Engineer: The target is the DUF2730 domain-containing protein from Rhodobium orientis.

Target sequence: MMLDEFKTWVGTIGGGLGAVSVVYTWLTSRSATNAAELQKHSELLTETTRRVDAIEGEMRHLPDKDTVHKMELAMAEIRGELGQMSASAQATQRTVQRIEAHLLDKEK

Starting minibinder: MLDKIEEITDLIEEMGKSSQDEKHLETLLTILGGLGPLVPQVAALDPSAAKFAEKVGKKIAKVEVKVEKKKAKVKHNNS

The predicted pose of the binder on its target:
């Protein structure tokens, strides 16, 4: 239904305070978009790690233990790389949060 | 990470060639079924590897066909 969108739209068209509201909305919209992209990347890392765990579980059912060991070593390298990516993503999120906090503090 | 997925796929291919157990061949197909979706997930995390991801995905598909054929052959020999 379009009625709820109409109410939001009318607020955007408003009078002299609209310029301040537009700048604030623009700044928060850009920040929310960056946060959504970081969250999507983090969710992809989590899902990918979960799939790696599931595959390792299936390998335990195989009889050739020497070959399984080689496969497990390869999986451990994949898991190590995912861990490094996760740590980097968390550091990026903290940096973005500090920048956002600094920008909001300057706008006081 | 894609090079390690390719290495695992090669090891599965080797096990599929030597296996005479239908149950173990089914397990290999299950692992390949998990590796298939892993490839685009890894490529999304590292877009610079998109071309190599296509190669690895094609190899997984080829190995799946080989293991399925071996499973059918082993099933026939066991009946």

Analyst: Every structure and binding outcome here comes from computed models of the complex, not from measurement.

Engineer: The first step is I8R+G34N. What do those binder residues touch?

Analyst: Ile8, in helix 1, rests against target Met59, Met71, Ala74 and Met75, while Gly34, in helix 2, grazes target Arg51 and Ile55. The variant is a far poorer predicted binder, with no reliable placement. Burying a charge among methionines is probably costly, though Asn34 may also crowd the interface.

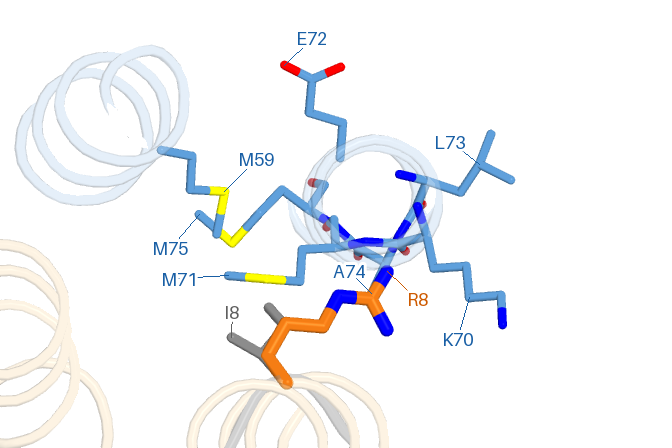
I8R on the earlier pose near target Met59, Met71, Ala74 and Met75, with the old side chain gray, the new orange and target residues blue. Here and below, any dashes link polar atoms that lie close in one sampled model; only those that persist from model to model count as bonds in the text.

Engineer: What about I5H+L28Q?

Analyst: Ile5 brushes target Ile78, and Leu28 leans on target Leu62. This pair is much less likely to bind, by the model, and yields no trustworthy complex. Both mutations make hydrophobic side chains polar, which may weaken the interface or the binder's own core.

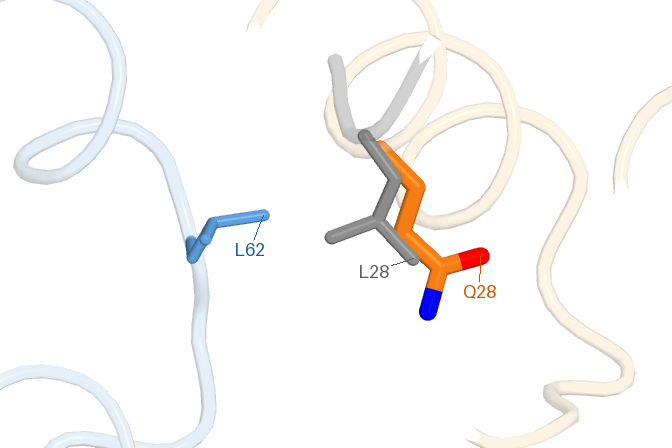
L28Q on the earlier pose, beside target Leu62.

Engineer: And E7K+H24S?

Analyst: Glu7 hardly reaches target Ala74, and His24 lies against Pro63 in the target's loop. Predicted binding is essentially unchanged, so the starting design remains the template. Lys7 finds no lasting partner and Ser24 only skims target Leu62 and Pro63, suggesting that neither original side chain is essential.

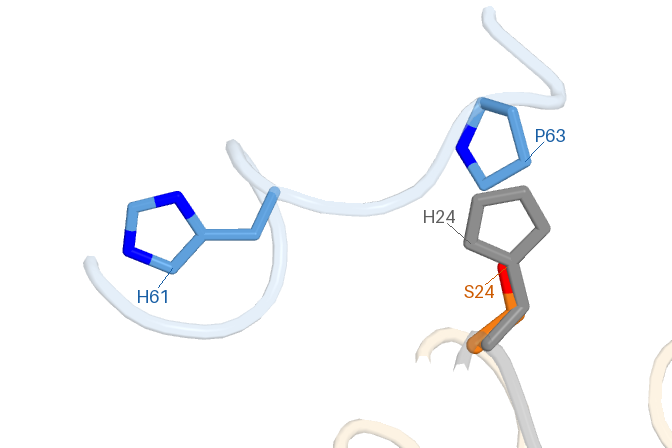
H24S with target His61 and Pro63.

Engineer: What happens with E7V+L35A?

Analyst: Glu7 is peripheral, while Leu35 covers target Ile55. The pair is expected to reduce affinity, and the binder's position becomes uncertain. Alanine may be too short to cover Ile55, although valine could also hurt, since it favors helices less than glutamate does.

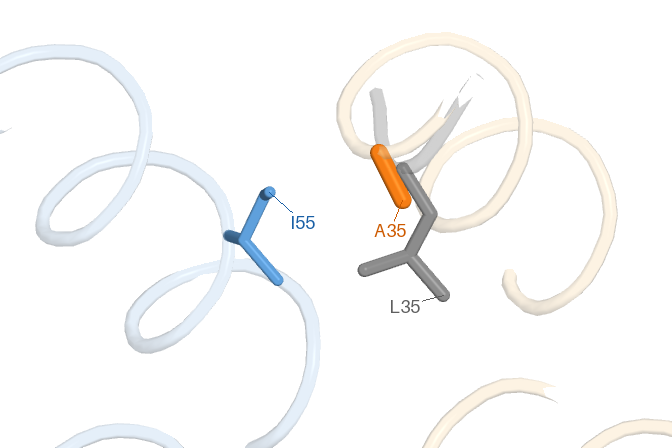
L35A next to target Ile55.

Engineer: Next is M1Y+L38F.

Analyst: Met1 nestles among target Ile78, Glu81, Leu82 and Met85, with a backbone hydrogen bond to Glu81. Leu38 meets target Arg51 and Val52. The change is computed to be strongly unfavorable, leaving no dependable pose. Rigid rings may fit poorly where more adaptable aliphatic chains sit.

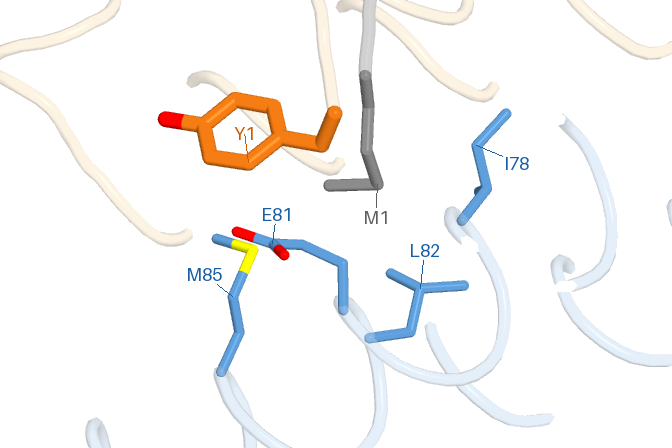
M1Y with target Ile78, Glu81, Leu82 and Met85.

Engineer: How does K4Y+L38W fare?

Analyst: Lys4 lies along target Ala74, Glu77 and Ile78, forming a salt bridge with Glu77, and Leu38 sits on target Arg51 and Val52. The variant is expected to be a much weaker binder, with no settled placement. Tryptophan may overfill the space at 38, but the lost salt bridge is another candidate.

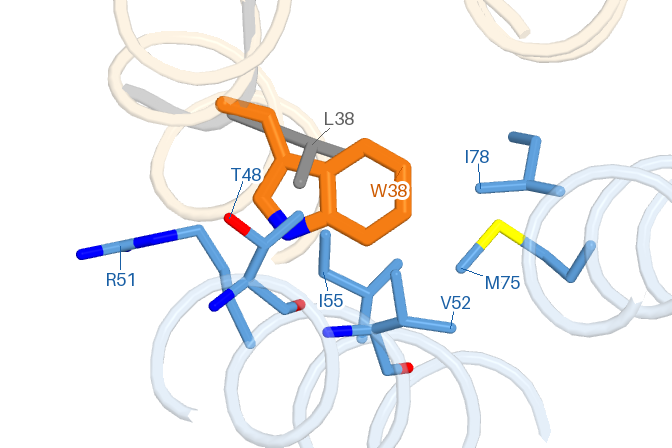
L38W on the earlier pose, near target Arg51, Val52 and Ile55.

Engineer: What about H24D+P40E+Q41E?

Analyst: His24 touches target Pro63, and Pro40 has no regular partner. Gln41 rests on target Leu44 and Thr48 and hydrogen bonds to Glu47 and Arg51. This is a better predicted binder and becomes the template. Glu41 keeps the packing and forms a salt bridge with target Arg51, despite the like charge of Glu47 nearby. Asp24 stays on Pro63, Glu40 makes no stable contact, and binder Leu35 slips off target Ile55. The bridge plausibly helps, as might removing a helix proline, but their shares are unknown.

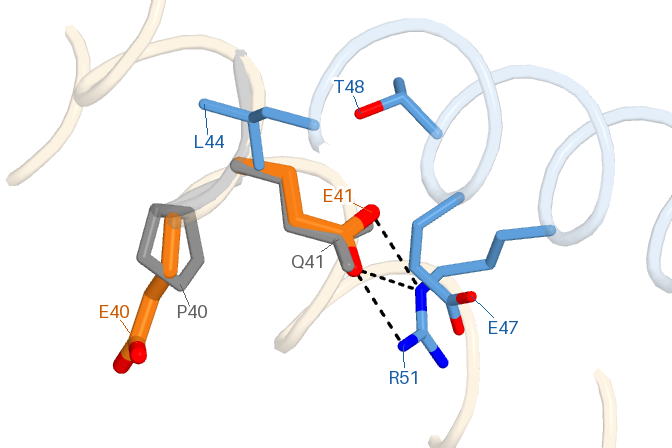
Q41E and P40E with target Leu44, Glu47, Thr48 and Arg51.

Engineer: On that template, what does I8A+E41A+L45Y do?

Analyst: Ile8 fills the target's methionine patch and Glu41 pairs with target Arg51. Binder Leu45 contacts the target's His41, Leu44, Leu45, Thr48 and Met85. The trio is much less likely to bind, by the model, and has no convincing pose. The alanines presumably give up packing and the bridge, while tyrosine may crowd its site.

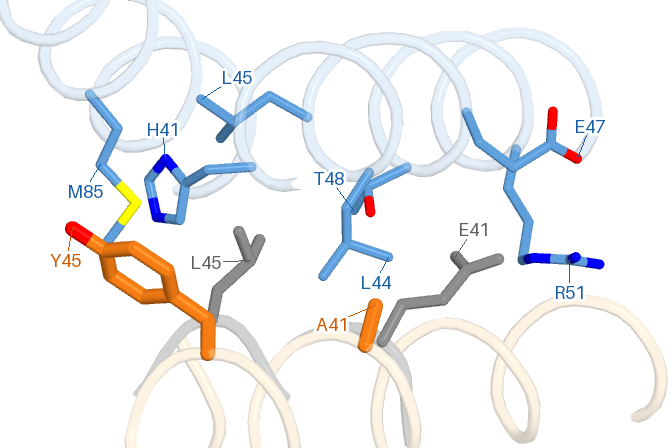
L45Y and E41A on the earlier pose, near target Leu44, Leu45, Thr48 and Arg51.

Engineer: And K4Y+L11H?

Analyst: Lys4 bridges to target Glu77, and Leu11 lies against target Thr67, Lys70 and Met71. The pair is expected to enhance affinity and is carried forward. Tyr4 covers target Ala74, Glu77 and Ile78 without the bridge, and His11 keeps leucine's partners. A broad ring may suit the surface at 4, and histidine the partly polar surroundings at 11. Since Tyr4 is tolerated here, Trp38 looks the likelier culprit in K4Y+L38W.

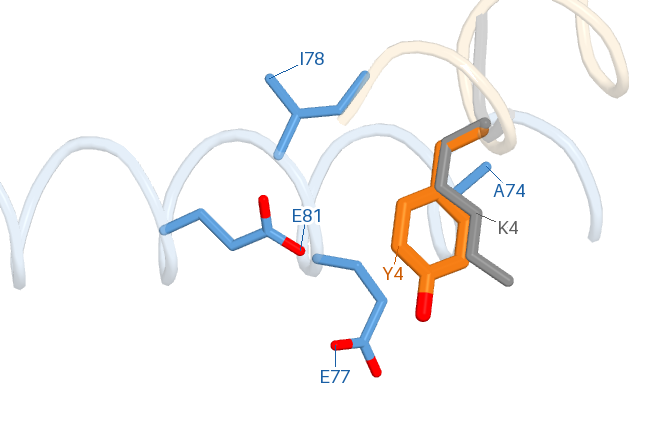
K4Y with target Ala74, Glu77, Ile78 and Glu81.

Engineer: Next comes I8V+P37I.

Analyst: Ile8 touches target Met59, Met71, Ala74 and Met75, and Pro37 touches target Arg51. The combination is computed to be favorable and becomes the new template. Val8 holds only Met71 and Met75, while Ile37 stays against Arg51. The contacts don't explain the gain. Replacing proline may steady helix 2, with valine still hydrophobic and large enough for its patch.

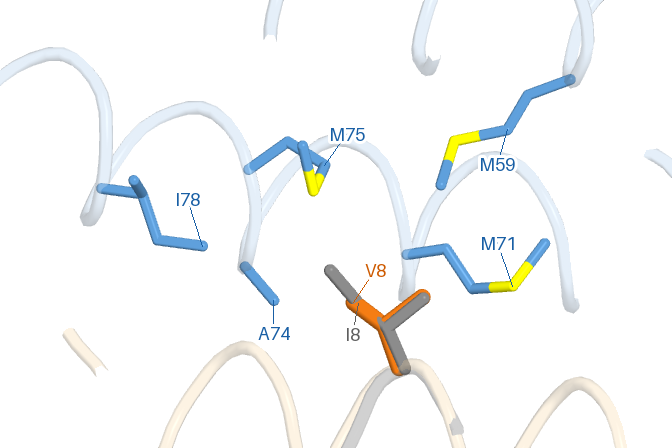
I8V with target Met59, Met71, Ala74, Met75 and Ile78.

Engineer: What of Y4M+L38D?

Analyst: Tyr4 spans target Ala74, Glu77 and Ile78, and Leu38 now meets target Arg51, Val52 and Ile55. The result is a far poorer predicted binder that cannot be placed reliably. Even with Arg51 close, aspartate probably pays heavily for shedding water beside Val52 and Ile55. Losing the ring at 4 may add to that.

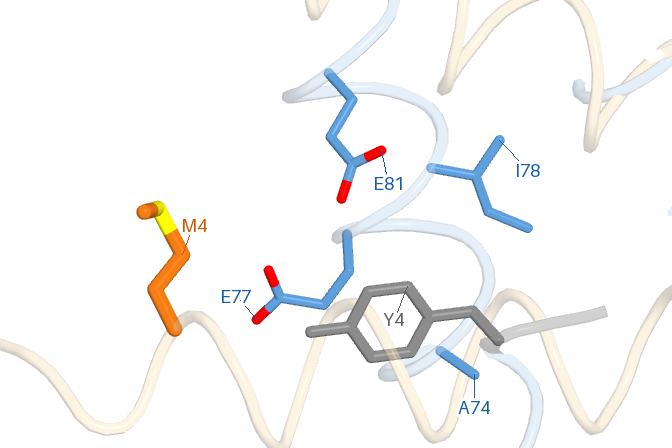
Y4M on the earlier pose, with target Ala74, Glu77, Ile78 and Glu81.

Engineer: How about I12L+E41I?

Analyst: Ile12 rests on target Met71, and Glu41 bridges to target Arg51. These mutations are expected to reduce affinity sharply. Leu12 keeps Met71 and Ile41 keeps target Leu44 and Thr48, but the bridge is gone. Binder Leu35, Leu38 and Leu45 lose target Ile55, Arg51 and Thr48, respectively, though binder Met15 gains target Asp64. The bridge may help hold helix 2 in place.

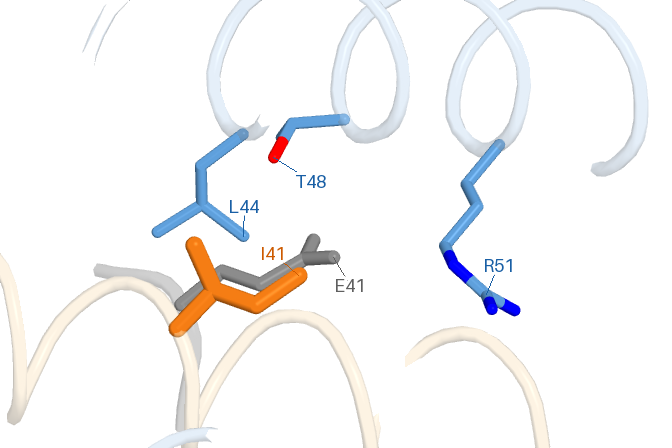
E41I with target Leu44, Thr48 and Arg51, the old binder laid onto the new pose.

Engineer: And Y4F+A44P?

Analyst: Tyr4 covers target Ala74, Glu77 and Ile78, while Ala44 just brushes target Leu44. The variant is expected to be a much weaker binder. Phe4 retains the same partners, and Pro44 grazes target His41 and Leu44. Binder Glu41 no longer packs against target Arg51, and binder Leu45 leaves target Thr48. Those nearby losses suggest that proline distorts helix 2, though the missing hydroxyl could matter too.

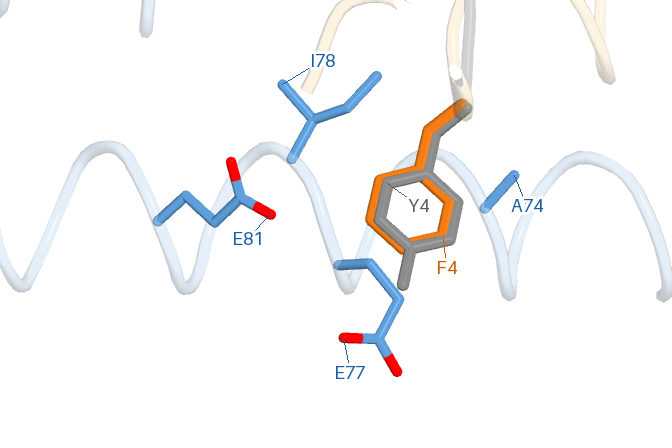
Y4F with target Ala74, Glu77, Ile78 and Glu81.

Engineer: What does M1L+I12V do?

Analyst: Met1 reaches target Ile78, Glu81, Leu82 and Met85, and Ile12 sits on target Met71. The pair is computed to be strongly unfavorable. Leu1 keeps Ile78 and the backbone bond to Glu81 but misses Leu82 and Met85. Val12 scarcely reaches Met71, and binder Glu41 loses its packing on target Arg51. Both replacements seem too short.

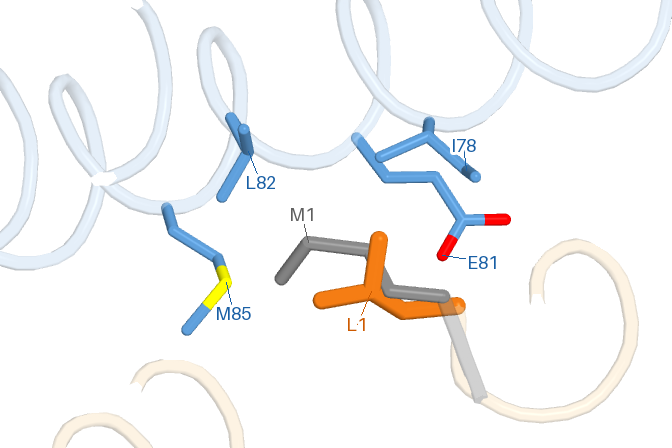
M1L with target Ile78, Glu81, Leu82 and Met85, the old binder laid onto the new pose.

Engineer: Next is M1V+Y4K+L38Y.

Analyst: Met1 and Tyr4 flank target Ile78, and Leu38 lies on target Arg51, Val52 and Ile55. This design is far less likely to bind, by the model, with no credible pose. Valine probably lacks reach, lysine gives up the ring, and tyrosine may be too bulky at 38.

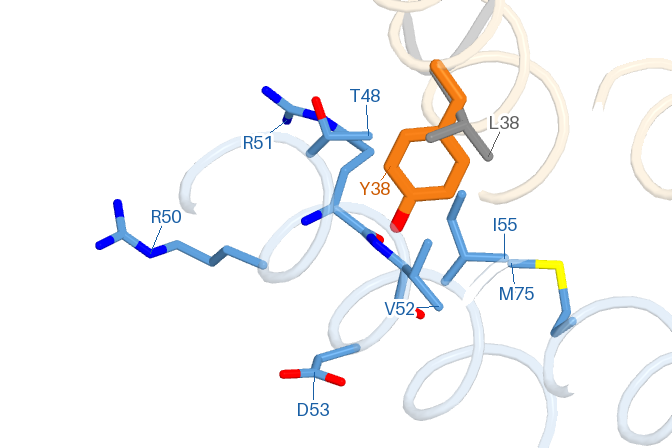
L38Y on the earlier pose, near target Arg51, Val52 and Ile55.

Engineer: What about E7Q+D24M?

Analyst: Glu7 skims target Ala74, and Asp24 touches target Pro63. The variant is a far poorer predicted binder. Yet Gln7 and Met24 keep those contacts, and binder Tyr4 even gains target Glu81, so the contacts leave the drop unexplained. Both mutations remove a negative charge, which may matter.

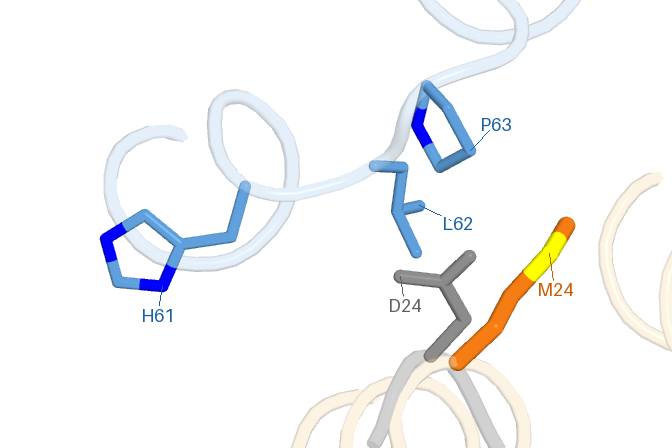
D24M with target His61, Leu62 and Pro63.

Engineer: And D24Q+E41D?

Analyst: Asp24 sits by target Pro63, while Glu41 both packs against and bridges to target Arg51. The pair is expected to reduce affinity. Gln24 stays on Pro63, and Asp41 keeps the bridge but loses the packing on Arg51. Glutamate's extra length may count, or the lost charge at 24 may be responsible.

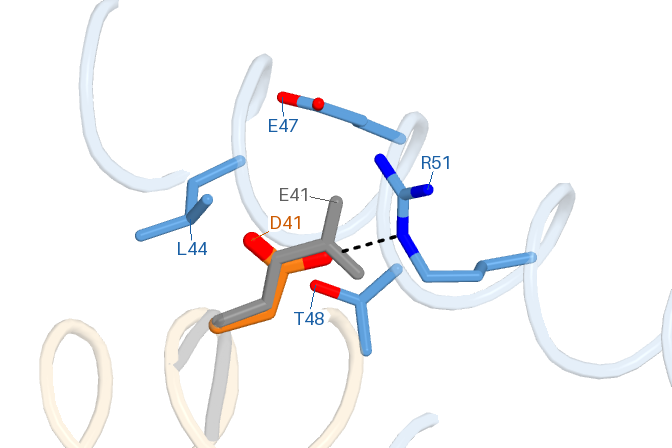
E41D with target Leu44, Glu47, Thr48 and Arg51.

Engineer: How does D24A+L35M+L45F fare?

Analyst: Asp24 meets target Pro63, Leu35 meets target Ile55, and binder Leu45 sits among the target's His41, Leu44, Leu45, Thr48 and Met85. This is expected to be a weaker binder. All those contacts survive, Met35 adds target Met75, and binder Met15 and Thr27 gain target Asp64 and Glu58, respectively. The contacts offer no explanation, though Asp24 is again removed.

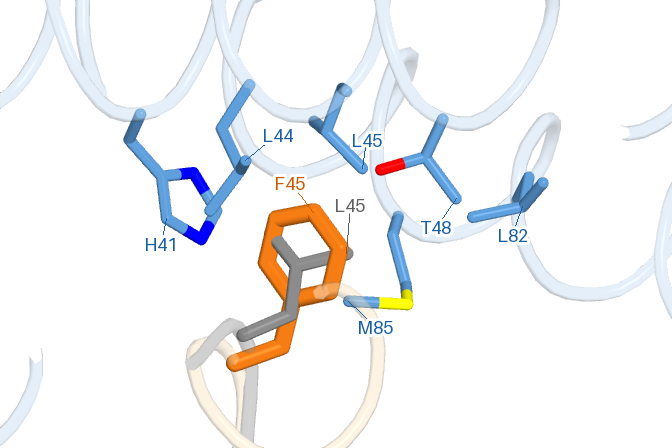
L45F with target His41, Leu44, Leu45, Thr48 and Met85, the old binder laid onto the new pose.

Engineer: What happens with Y4F+I31Y+V42Q?

Analyst: Tyr4 covers target Ala74, Glu77 and Ile78, Ile31 fits against target Glu58, Met59 and Leu62, and Val42 grazes target Thr48. The trio is computed to be strongly unfavorable, and the pose is uncertain. Tyrosine may overcrowd the site at 31, but the other mutations could contribute.

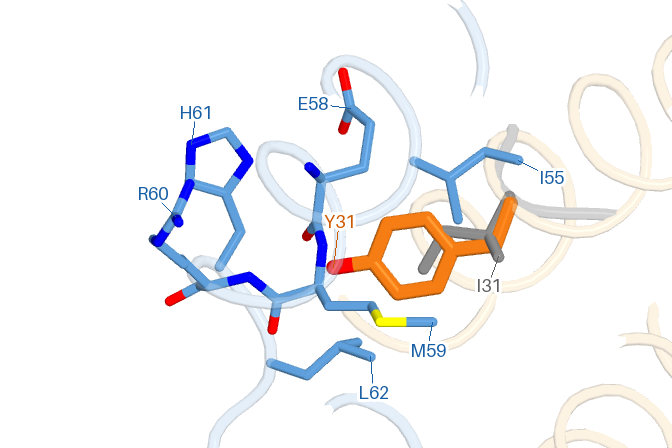
I31Y on the earlier pose, near target Glu58, Met59 and Leu62.

Engineer: Which design is best overall?

Analyst: The template carrying K4Y+I8V+L11H+H24D+P37I+P40E+Q41E. It is a far better predicted binder than the start, with a confidently modelled interface.

Final sequence: MLDYIEEVTDHIEEMGKSSQDEKDLETLLTILGGLGILVEEVAALDPSAAKFAEKVGKKIAKVEVKVEKKKAKVKHNNS

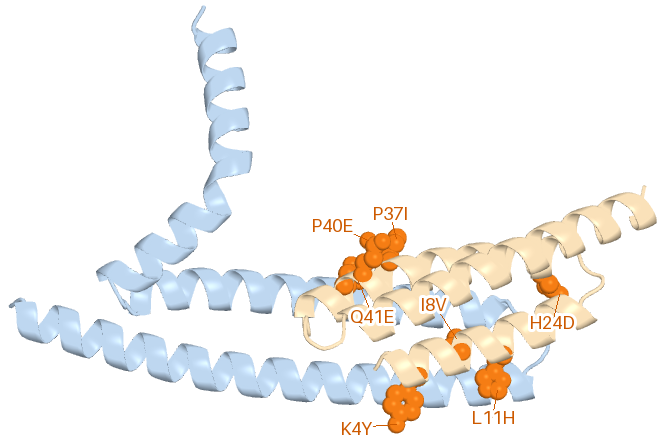
The whole final complex, with the target pale blue, the binder pale orange and side chains that differ from the start as orange spheres.

Engineer: So what does this target want from a binder?

Analyst: The predictions favor a mostly aliphatic face across two helices, although mutations always come in groups, so individual preferences are inferred. At the binder's N-terminus, they favor a long, flexible Met1 reaching target Leu82 and Met85. In helix 1, they favor Tyr4 over target Ile78, with Val8, His11, Ile12 and Met15 around target Met71.

In helix 2, binder Leu28, Ile31, Leu35, Leu38 and Leu45 follow the target's hydrophobic strip from Leu62 to Leu44. Charge seems to suit the edges, with binder Glu41 pairing with target Arg51 and, less clearly, binder Asp24 beside target Pro63.

The predictions argue against charges at binder positions 8 and 38, aromatic rings at 1, 31, 38 and 45, shorter side chains at 1, 12, 35 and 41, and proline within helix 2.